# Designing a minibinder for a VanZ-like domain-containing protein

Target, a VanZ-like domain-containing protein: MTRRLLKRAFPLLVAAGIFYLSHQPSLMVVPPLFPHQDKVLHMAEYFLLIVAMFVNRDLYRGRRLPSVLFTIGMLYALSDEIHQSFIPGRDCSPLDLAADAAGLAAGLAVCLSYSRKHGGPA

Starting binder: QLADQIKFVLPIIIPMYEKEKAKRAKEAGGDEEAKKKDEEEDKLFEAFVKFIQRIIEIIEKIA

The predicted pose of the binder on its target:
């Protein structure tokens, strides 16, 4: 029961974490330790999000699961960027959206490679 | 097809980036530090686009 509950909560917790980090002033939560850390974080966040959603693929019975997950991920990324444009000191950035898309795409490629190697249909 | 869906992202994001780049160049007005920062962002954006294109190729092989 606890494992199933954690599994179902996983994508929701990741989405909540992304939203939380989007609401922080840019200088407060994670000090810059290396160049372009914020773009790496965007990529990592969305990689994790789509992996978390893919872990829950047993809730889905259609053949278009990868396309659905990518669409959901991109819609979430876009909504997050639009929301950031309302926060003083924050800008909606196409560079951030590119990082988000890269993370989603990479996460799907990993998930699909894993699924194919272990004999599952895509 | 998933690969085609991912490809569709690029013609949306690239024009958005070019529009913002033009706005920053107009606002910078020859400031050397702003110009250097813009060049670094250009390199990073290009890296992300190339990365996405590479992932599309990988996904096409899987499918």
């Amino acid at each position: 029961m606890t494992r199933r509950l954690l599994k179902r909560a996983f994508p929701l917790l990741v989405a909540a974490g992304i939203f939380y980090l989007s609401h922080q002033p840019s200088l407060m939560v994670v000090p810059p330790l290396f160049p372009h850390q914020d773009k790496v974080l965007h990529m990592a966040e969305y990689f994790l999000l789509i992996v978390a959603m893919f872990v829950n693929r047993d809730l889905y019975r259609g053949r278009r699961l990868p396309s659905v997950l990518f669409t959901i991920g991109m819609l979430y990324a876009l909504s997050d960027e639009i929301h950031q444009s309302f926060i003083p000191g924050r800008d909606c950035s196409p560079l951030d959206l590119a990082a988000d898309a890269a993370g989603l795409a990479a996460g799907l490629a990993v998930c699909l490679s894993y699924s194919r190697k272990h004999g599952g249909p895509a | 097809q998933l690969a085609d869906q991912i490809k569709f992202v690029l013609p949306i994001i690239i024009p958005m980036y070019e529009k913002e780049k033009a706005k920053r160049a107009k606002e910078a007005g020859g400031d050397e530090e702003a110009k250097k920062k813009d060049e670094e962002e250009d390199k990073l954006f290009e890296a992300f686009v190339k990365f996405i294109q590479r992932i599309i190729e990988i996904i096409e092989k899987i499918a």

All structures and effects on binding are computed, not measured, and reflect a prediction model's judgment of the interface.

## The faces of the two binder helices

Q: Binder V9, in helix 1, rests against target F70 and M74. What does V9T do?

A: The swap is predicted to leave stability about the same, so the starting design remains the baseline. Threonine loses M74 but keeps F70, probably because its branched shape resembles valine's.

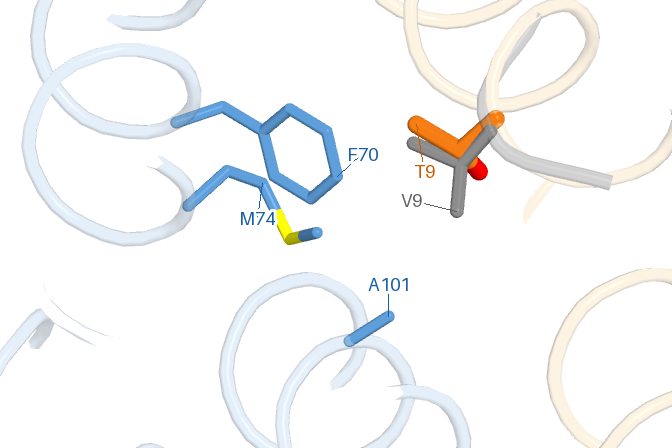
V9T near target F70, M74 and A101, with the old side chain gray, the new one orange and target residues blue. Only one of the repeated predictions is pictured each time, with dashes for its possible hydrogen bonds; the text counts only contacts that most of the models share.

Q: Binder Y17 in helix 1 touches target P94. In helix 2, I52 covers target A101 and A102, while I58 grazes A109. How does Y17F+I52W+I58M fare?

A: This candidate is predicted to destabilize the complex and is dropped. F17 shifts to target L95, W52 adds A105 and M58 settles against A109, but binder I6, V9 and F45 lose contacts. Bulky tryptophan may wedge the surfaces apart, though its effect is not isolated.

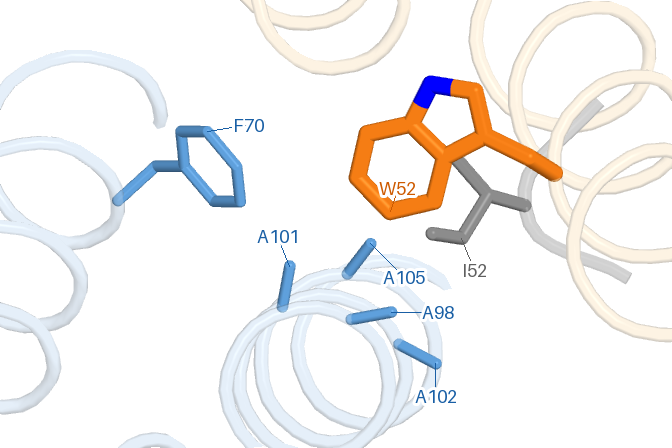
I52W beside target A101, A102 and A105.

Q: Binder I62, at the end of helix 2, lies against target L112 and S113. What follows from I62Q?

A: Little change in stability is predicted, and the baseline stands. That packing disappears, as does binder I59's contact with target A109. A new hydrogen bond from Q62's backbone to target R116 may compensate.

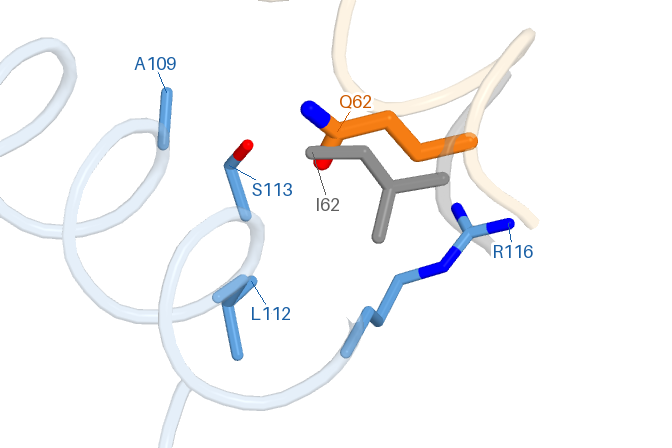
I62Q with target A109, L112, S113 and R116.

Q: Binder K19, in helix 1, has no lasting target contact. What about K19R?

A: The complex is predicted to be about as stable, and the swap is not kept. Arginine preserves the charge and likewise finds no steady partner.

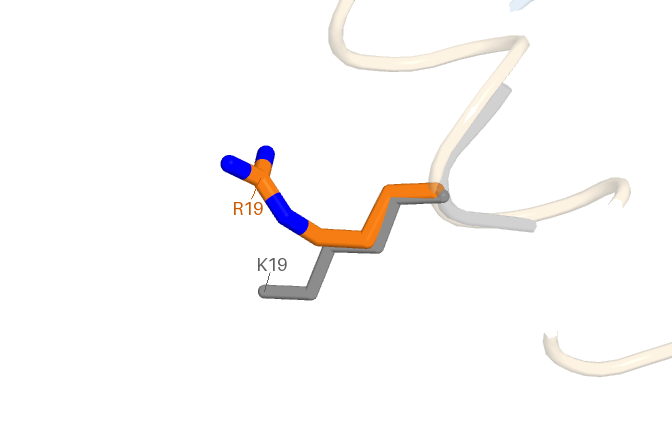
K19R, with no target residue close enough to draw.

Q: Binder V9 meets target F70 and M74, I55 in helix 2 meets A105 and A106, and I62 meets L112 and S113. What does V9R+I55Q+I62A do?

A: It is predicted to destabilize the complex and is set aside. Q55 adds target A109, while A62 keeps L112 and bonds through its backbone to R116. However, R9 disengages, and binder Q5 and I6 lose contacts. Charged or polar groups may suit these nonpolar patches poorly.

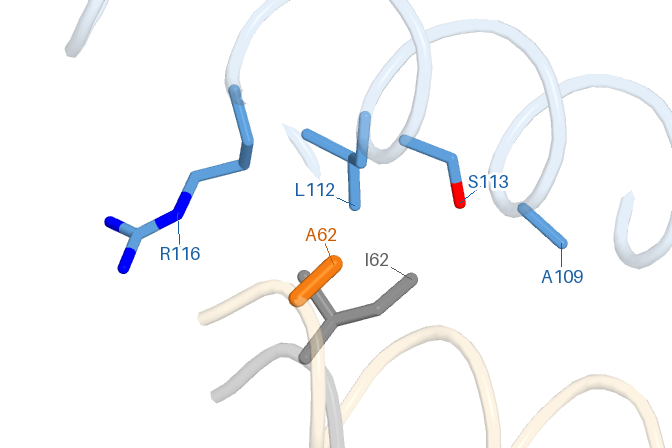
I62A near target L112, S113 and R116.

## The N-terminal loop and the central patch

Q: In the binder's opening loop, Q1 has no steady partner and L2 touches target P66, F70 and L108. Binder Y17 touches target P94. How does Q1S+L2R+Y17H fare?

A: This candidate is predicted to stabilize the complex greatly and becomes the baseline. R2 lies against target P66 and L112, while S1 only brushes S67 and H17 only brushes P94. Binder F45 gains target P94 and F48 gains M43 and A102, although Q5 loses its hydrogen bonds to S67. Better seating of the phenylalanines may explain the gain, but no single swap can take credit.

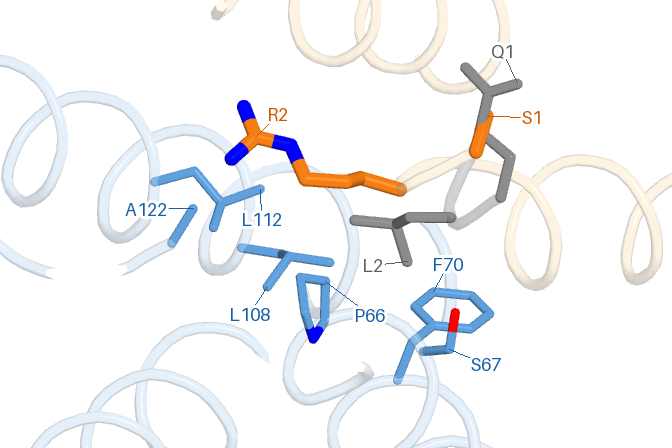
L2R and Q1S near target P66, S67, F70, L108 and L112.

Q: Binder I6 in helix 1 contacts target F70 and A105. In helix 2, F51 covers target A102 and A106, and I55 covers A105 and A106. What comes of I6A+F51A+I55E?

A: The swaps are predicted to destabilize the complex sharply and are discarded. A6 keeps only target F70, and A51 loses steady contact. E55 retains its packing and hydrogen-bonds to target A106's backbone. The target's small alanines probably need large nonpolar partners, and burying a charge among them may add a cost.

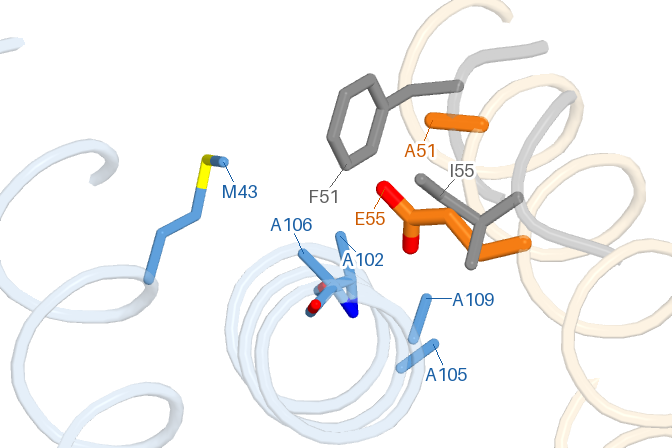
I55E and F51A opposite target A102, A105 and A106.

Q: Binder R2 touches target P66 and L112, Q5 in helix 1 touches S67, and Q53 in helix 2 has no regular partner. What does R2L+Q5E+Q53E do?

A: Destabilization is predicted, so the baseline holds. L2 trades target L112 for L108, which binder I59 stops touching, and E5 hydrogen-bonds to target S67. Reverting position 2 may undo part of the earlier gain, though the added negative charges could also matter.

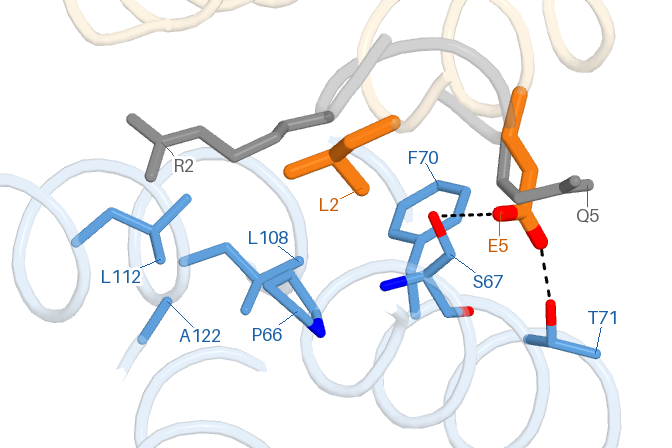
R2L and Q5E near target P66, S67, L108 and L112.

Q: Binder I13 in helix 1 touches target A98. In helix 2, L44 meets target H36, K39 and L95, while F48 spans K39, M43, L95, A98, A99 and A102. What about I13A+L44F+F48M?

A: This combination is predicted to destabilize the complex severely and is dropped. The binder can no longer be placed reliably, so its contacts are unknown. Losing F48's broadly engaged ring is a plausible cause, but shrinking I13 or enlarging L44 may contribute.

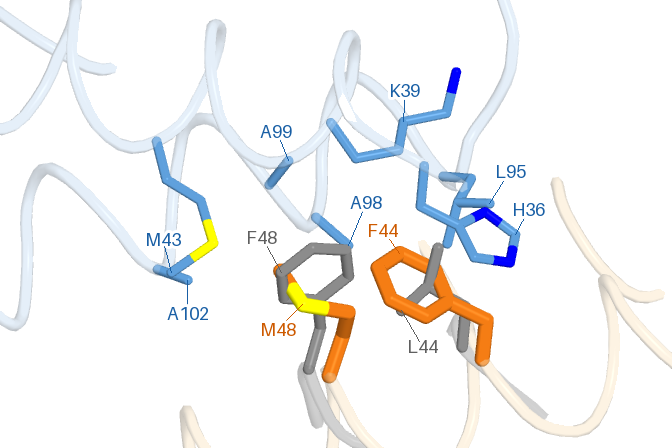
F48M and L44F with target H36, K39, M43, L95 and A98.

## The flanks of the interface

Q: Binder I6 sits against target F70 and A105. What does I6L do on its own?

A: The swap is predicted to destabilize the complex, so isoleucine stays. Leucine keeps both partners and adds target L108, so the contacts do not explain the loss. Isoleucine's branching may simply fit better.

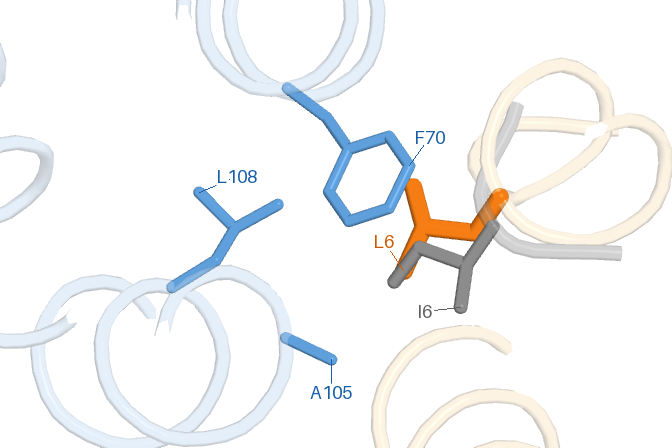
I6L beside target F70, A105 and L108.

Q: Binder R2 contacts target P66 and L112, E40 in helix 2 has no steady contact, and I62 now meets target L112, S113 and R116. How does R2T+E40K+I62V fare?

A: A large destabilization is predicted, and nothing carries forward. T2 keeps target P66 and hydrogen-bonds to S67 but loses L112. V62 keeps target L112 and bonds through its backbone to R116 but loses S113. The shorter side chains may cover too little, though the charge reversal cannot be ruled out.

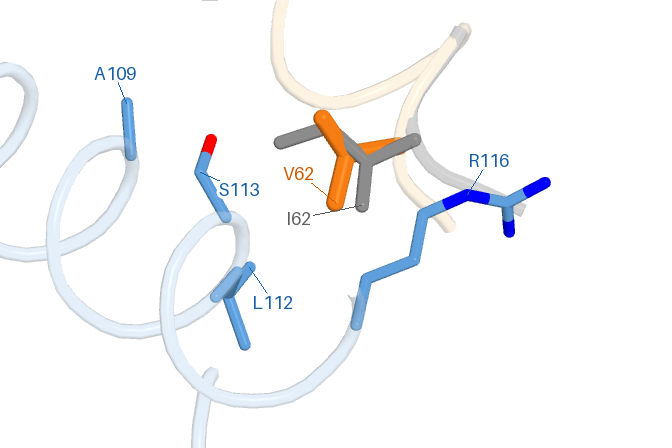
I62V near target L112, S113 and R116.

Q: Binder M16, in helix 1, lies across target P94 and L97. What follows from M16S?

A: This swap alone is predicted to destabilize the complex greatly, so methionine stays. No dependable binding arrangement emerges. Small, polar serine probably cannot cover the nonpolar proline and leucine.

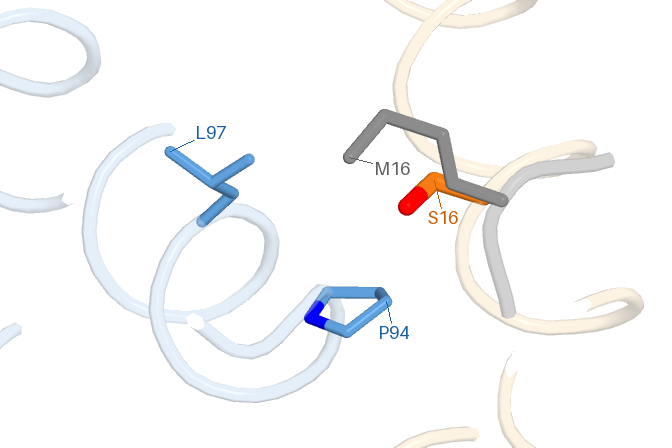
M16S overlaid on the baseline's pose, beside target P94 and L97.

Q: Binder R2 touches target P66 and L112, I13 touches A98, and M16 touches P94 and L97. What does R2Q+I13L+M16L do?

A: Predicted stability is essentially unchanged, and the baseline stays. Q2 keeps arginine's partners, suggesting that reach matters more than charge there. L16 holds target P94 but releases L97, which binder L13 picks up, so the patch appears to remain covered.

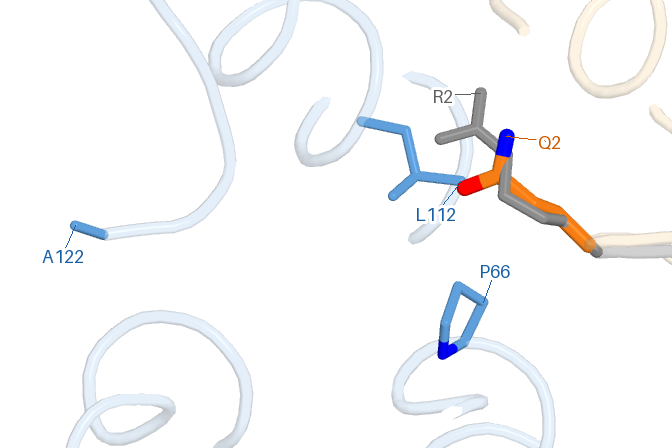
R2Q near target P66, L112 and A122.

## Around target S67 and along the helices

Q: Binder Q5 rests against target S67. What comes of Q5L?

A: The swap is predicted to stabilize the complex and joins the baseline. L5 lies against target R64 and S67, and its backbone hydrogen-bonds to S67. Binder R2 gains hydrogen bonds to target S67 and the backbone of R63, while binder I6, L44 and I55 shed some packing. Leucine may suit the hydrocarbon stretch of target R64 and help position the binder's N-terminus for bonding.

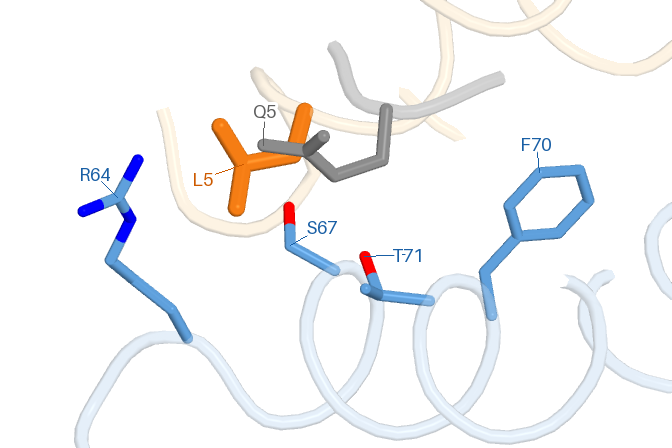
Q5L with target R64, S67, F70 and T71.

Q: Binder A3, in the opening loop, only skims target P66 and S67. What does A3G do?

A: It is predicted to destabilize the complex strongly and is not kept. G3 still brushes target S67, but binder D4 loses its salt bridge to target R64 and its hydrogen bond to S67. Binder I59 also leaves target A105. Glycine's flexibility probably loosens the backbone that positions D4.

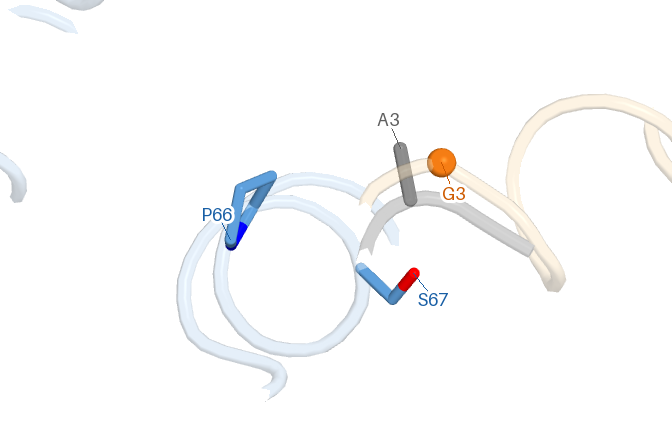
A3G beside target P66 and S67.

Q: Binder L5 engages target R64 and S67, F51 covers A102 and A106, and I52 covers A101 and A102. How does L5Y+F51H+I52H fare?

A: The complex is predicted to be far less stable, so the baseline holds. The modelled placement is too uncertain to assign contacts. Polar histidines may match the alanine surface poorly, and tyrosine may crowd the region around target S67.

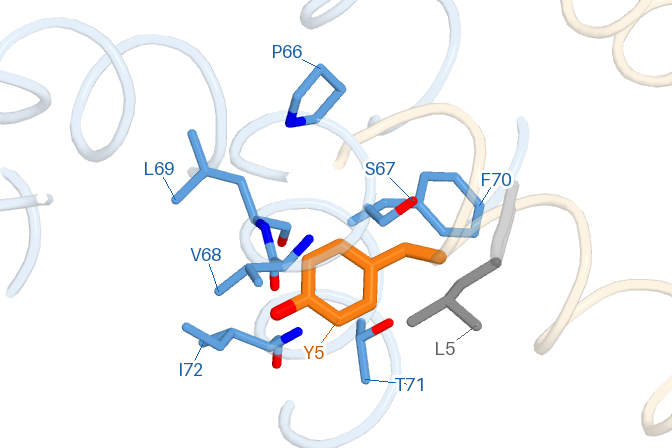
L5Y overlaid on the baseline's pose, near target P66, S67, F70 and T71.

Q: Binder I6 now touches target P66, S67 and F70, and I62 touches L112 and S113. Binder E20, in helix 1, meets target P94 near the similarly charged D91. What about I6L+E20I+I62N?

A: This candidate is predicted to destabilize the complex heavily and is dropped. I20 keeps target P94 without the like-charge pairing, but L6 trades P66 and S67 for A105, and N62 disengages. Binder R2 loses hydrogen bonds and D4 loses its salt bridge. I6L was unfavorable alone and may disturb this network, though the other swaps could contribute.

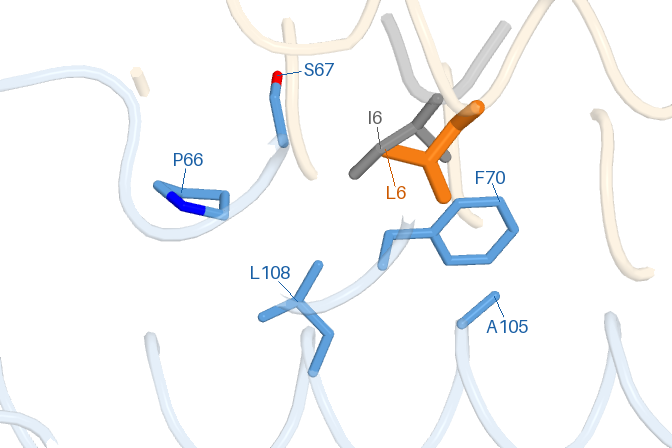
I6L among target P66, S67, F70 and A105.

Q: Binder M16 covers target P94 and L97, I59 in helix 2 meets A105, L108 and A109, and I62 meets L112 and S113. What does M16H+I59F+I62A do?

A: Strong destabilization is predicted, and the swaps are discarded. No reliable bound arrangement is found. A polar residue at position 16 echoes M16S, although added bulk at 59 or reduced coverage at 62 may also matter.

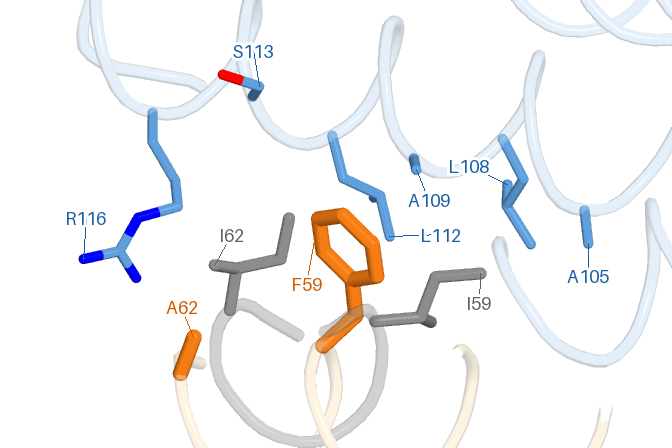
I59F and I62A near target A105, L108, A109, L112 and S113.

## The whole interface

The best design carries Q1S+L2R+Q5L+Y17H and is predicted to form a far more stable complex than the starting binder, with a confidently modelled interface.

Final binder: SRADLIKFVLPIIIPMHEKEKAKRAKEAGGDEEAKKKDEEEDKLFEAFVKFIQRIIEIIEKIA

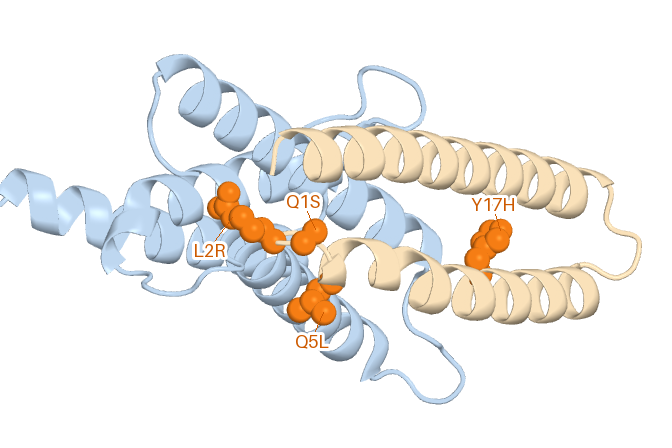
The final complex, with the target pale blue, the binder pale orange and side chains changed from the start as orange spheres.

The predictions favor a broad nonpolar face against the target's alanine-rich helix. Binder F45, F48, F51, I52, I55 and I59 supply it, with F48 reaching most widely. Helix 1 complements it with isoleucine at 6, a small branched residue at 9, and sizeable nonpolar side chains at 13 and 16 over target P94, L97 and A98.

Near target R63 to S67, they favor leucine at binder position 5, alanine over glycine at 3, and D4 paired with target R64. A long polar side chain suits position 2, although arginine's benefit was never separated from Q1S and Y17H. Position 19 tolerates arginine, and 62 tolerates glutamine.

The predictions argue most directly against A3G, M16S and I6L. With less certainty, because those swaps came in groups, they also disfavor shrinking the central side chains, crowding them, or putting polar and charged groups against the target's alanines.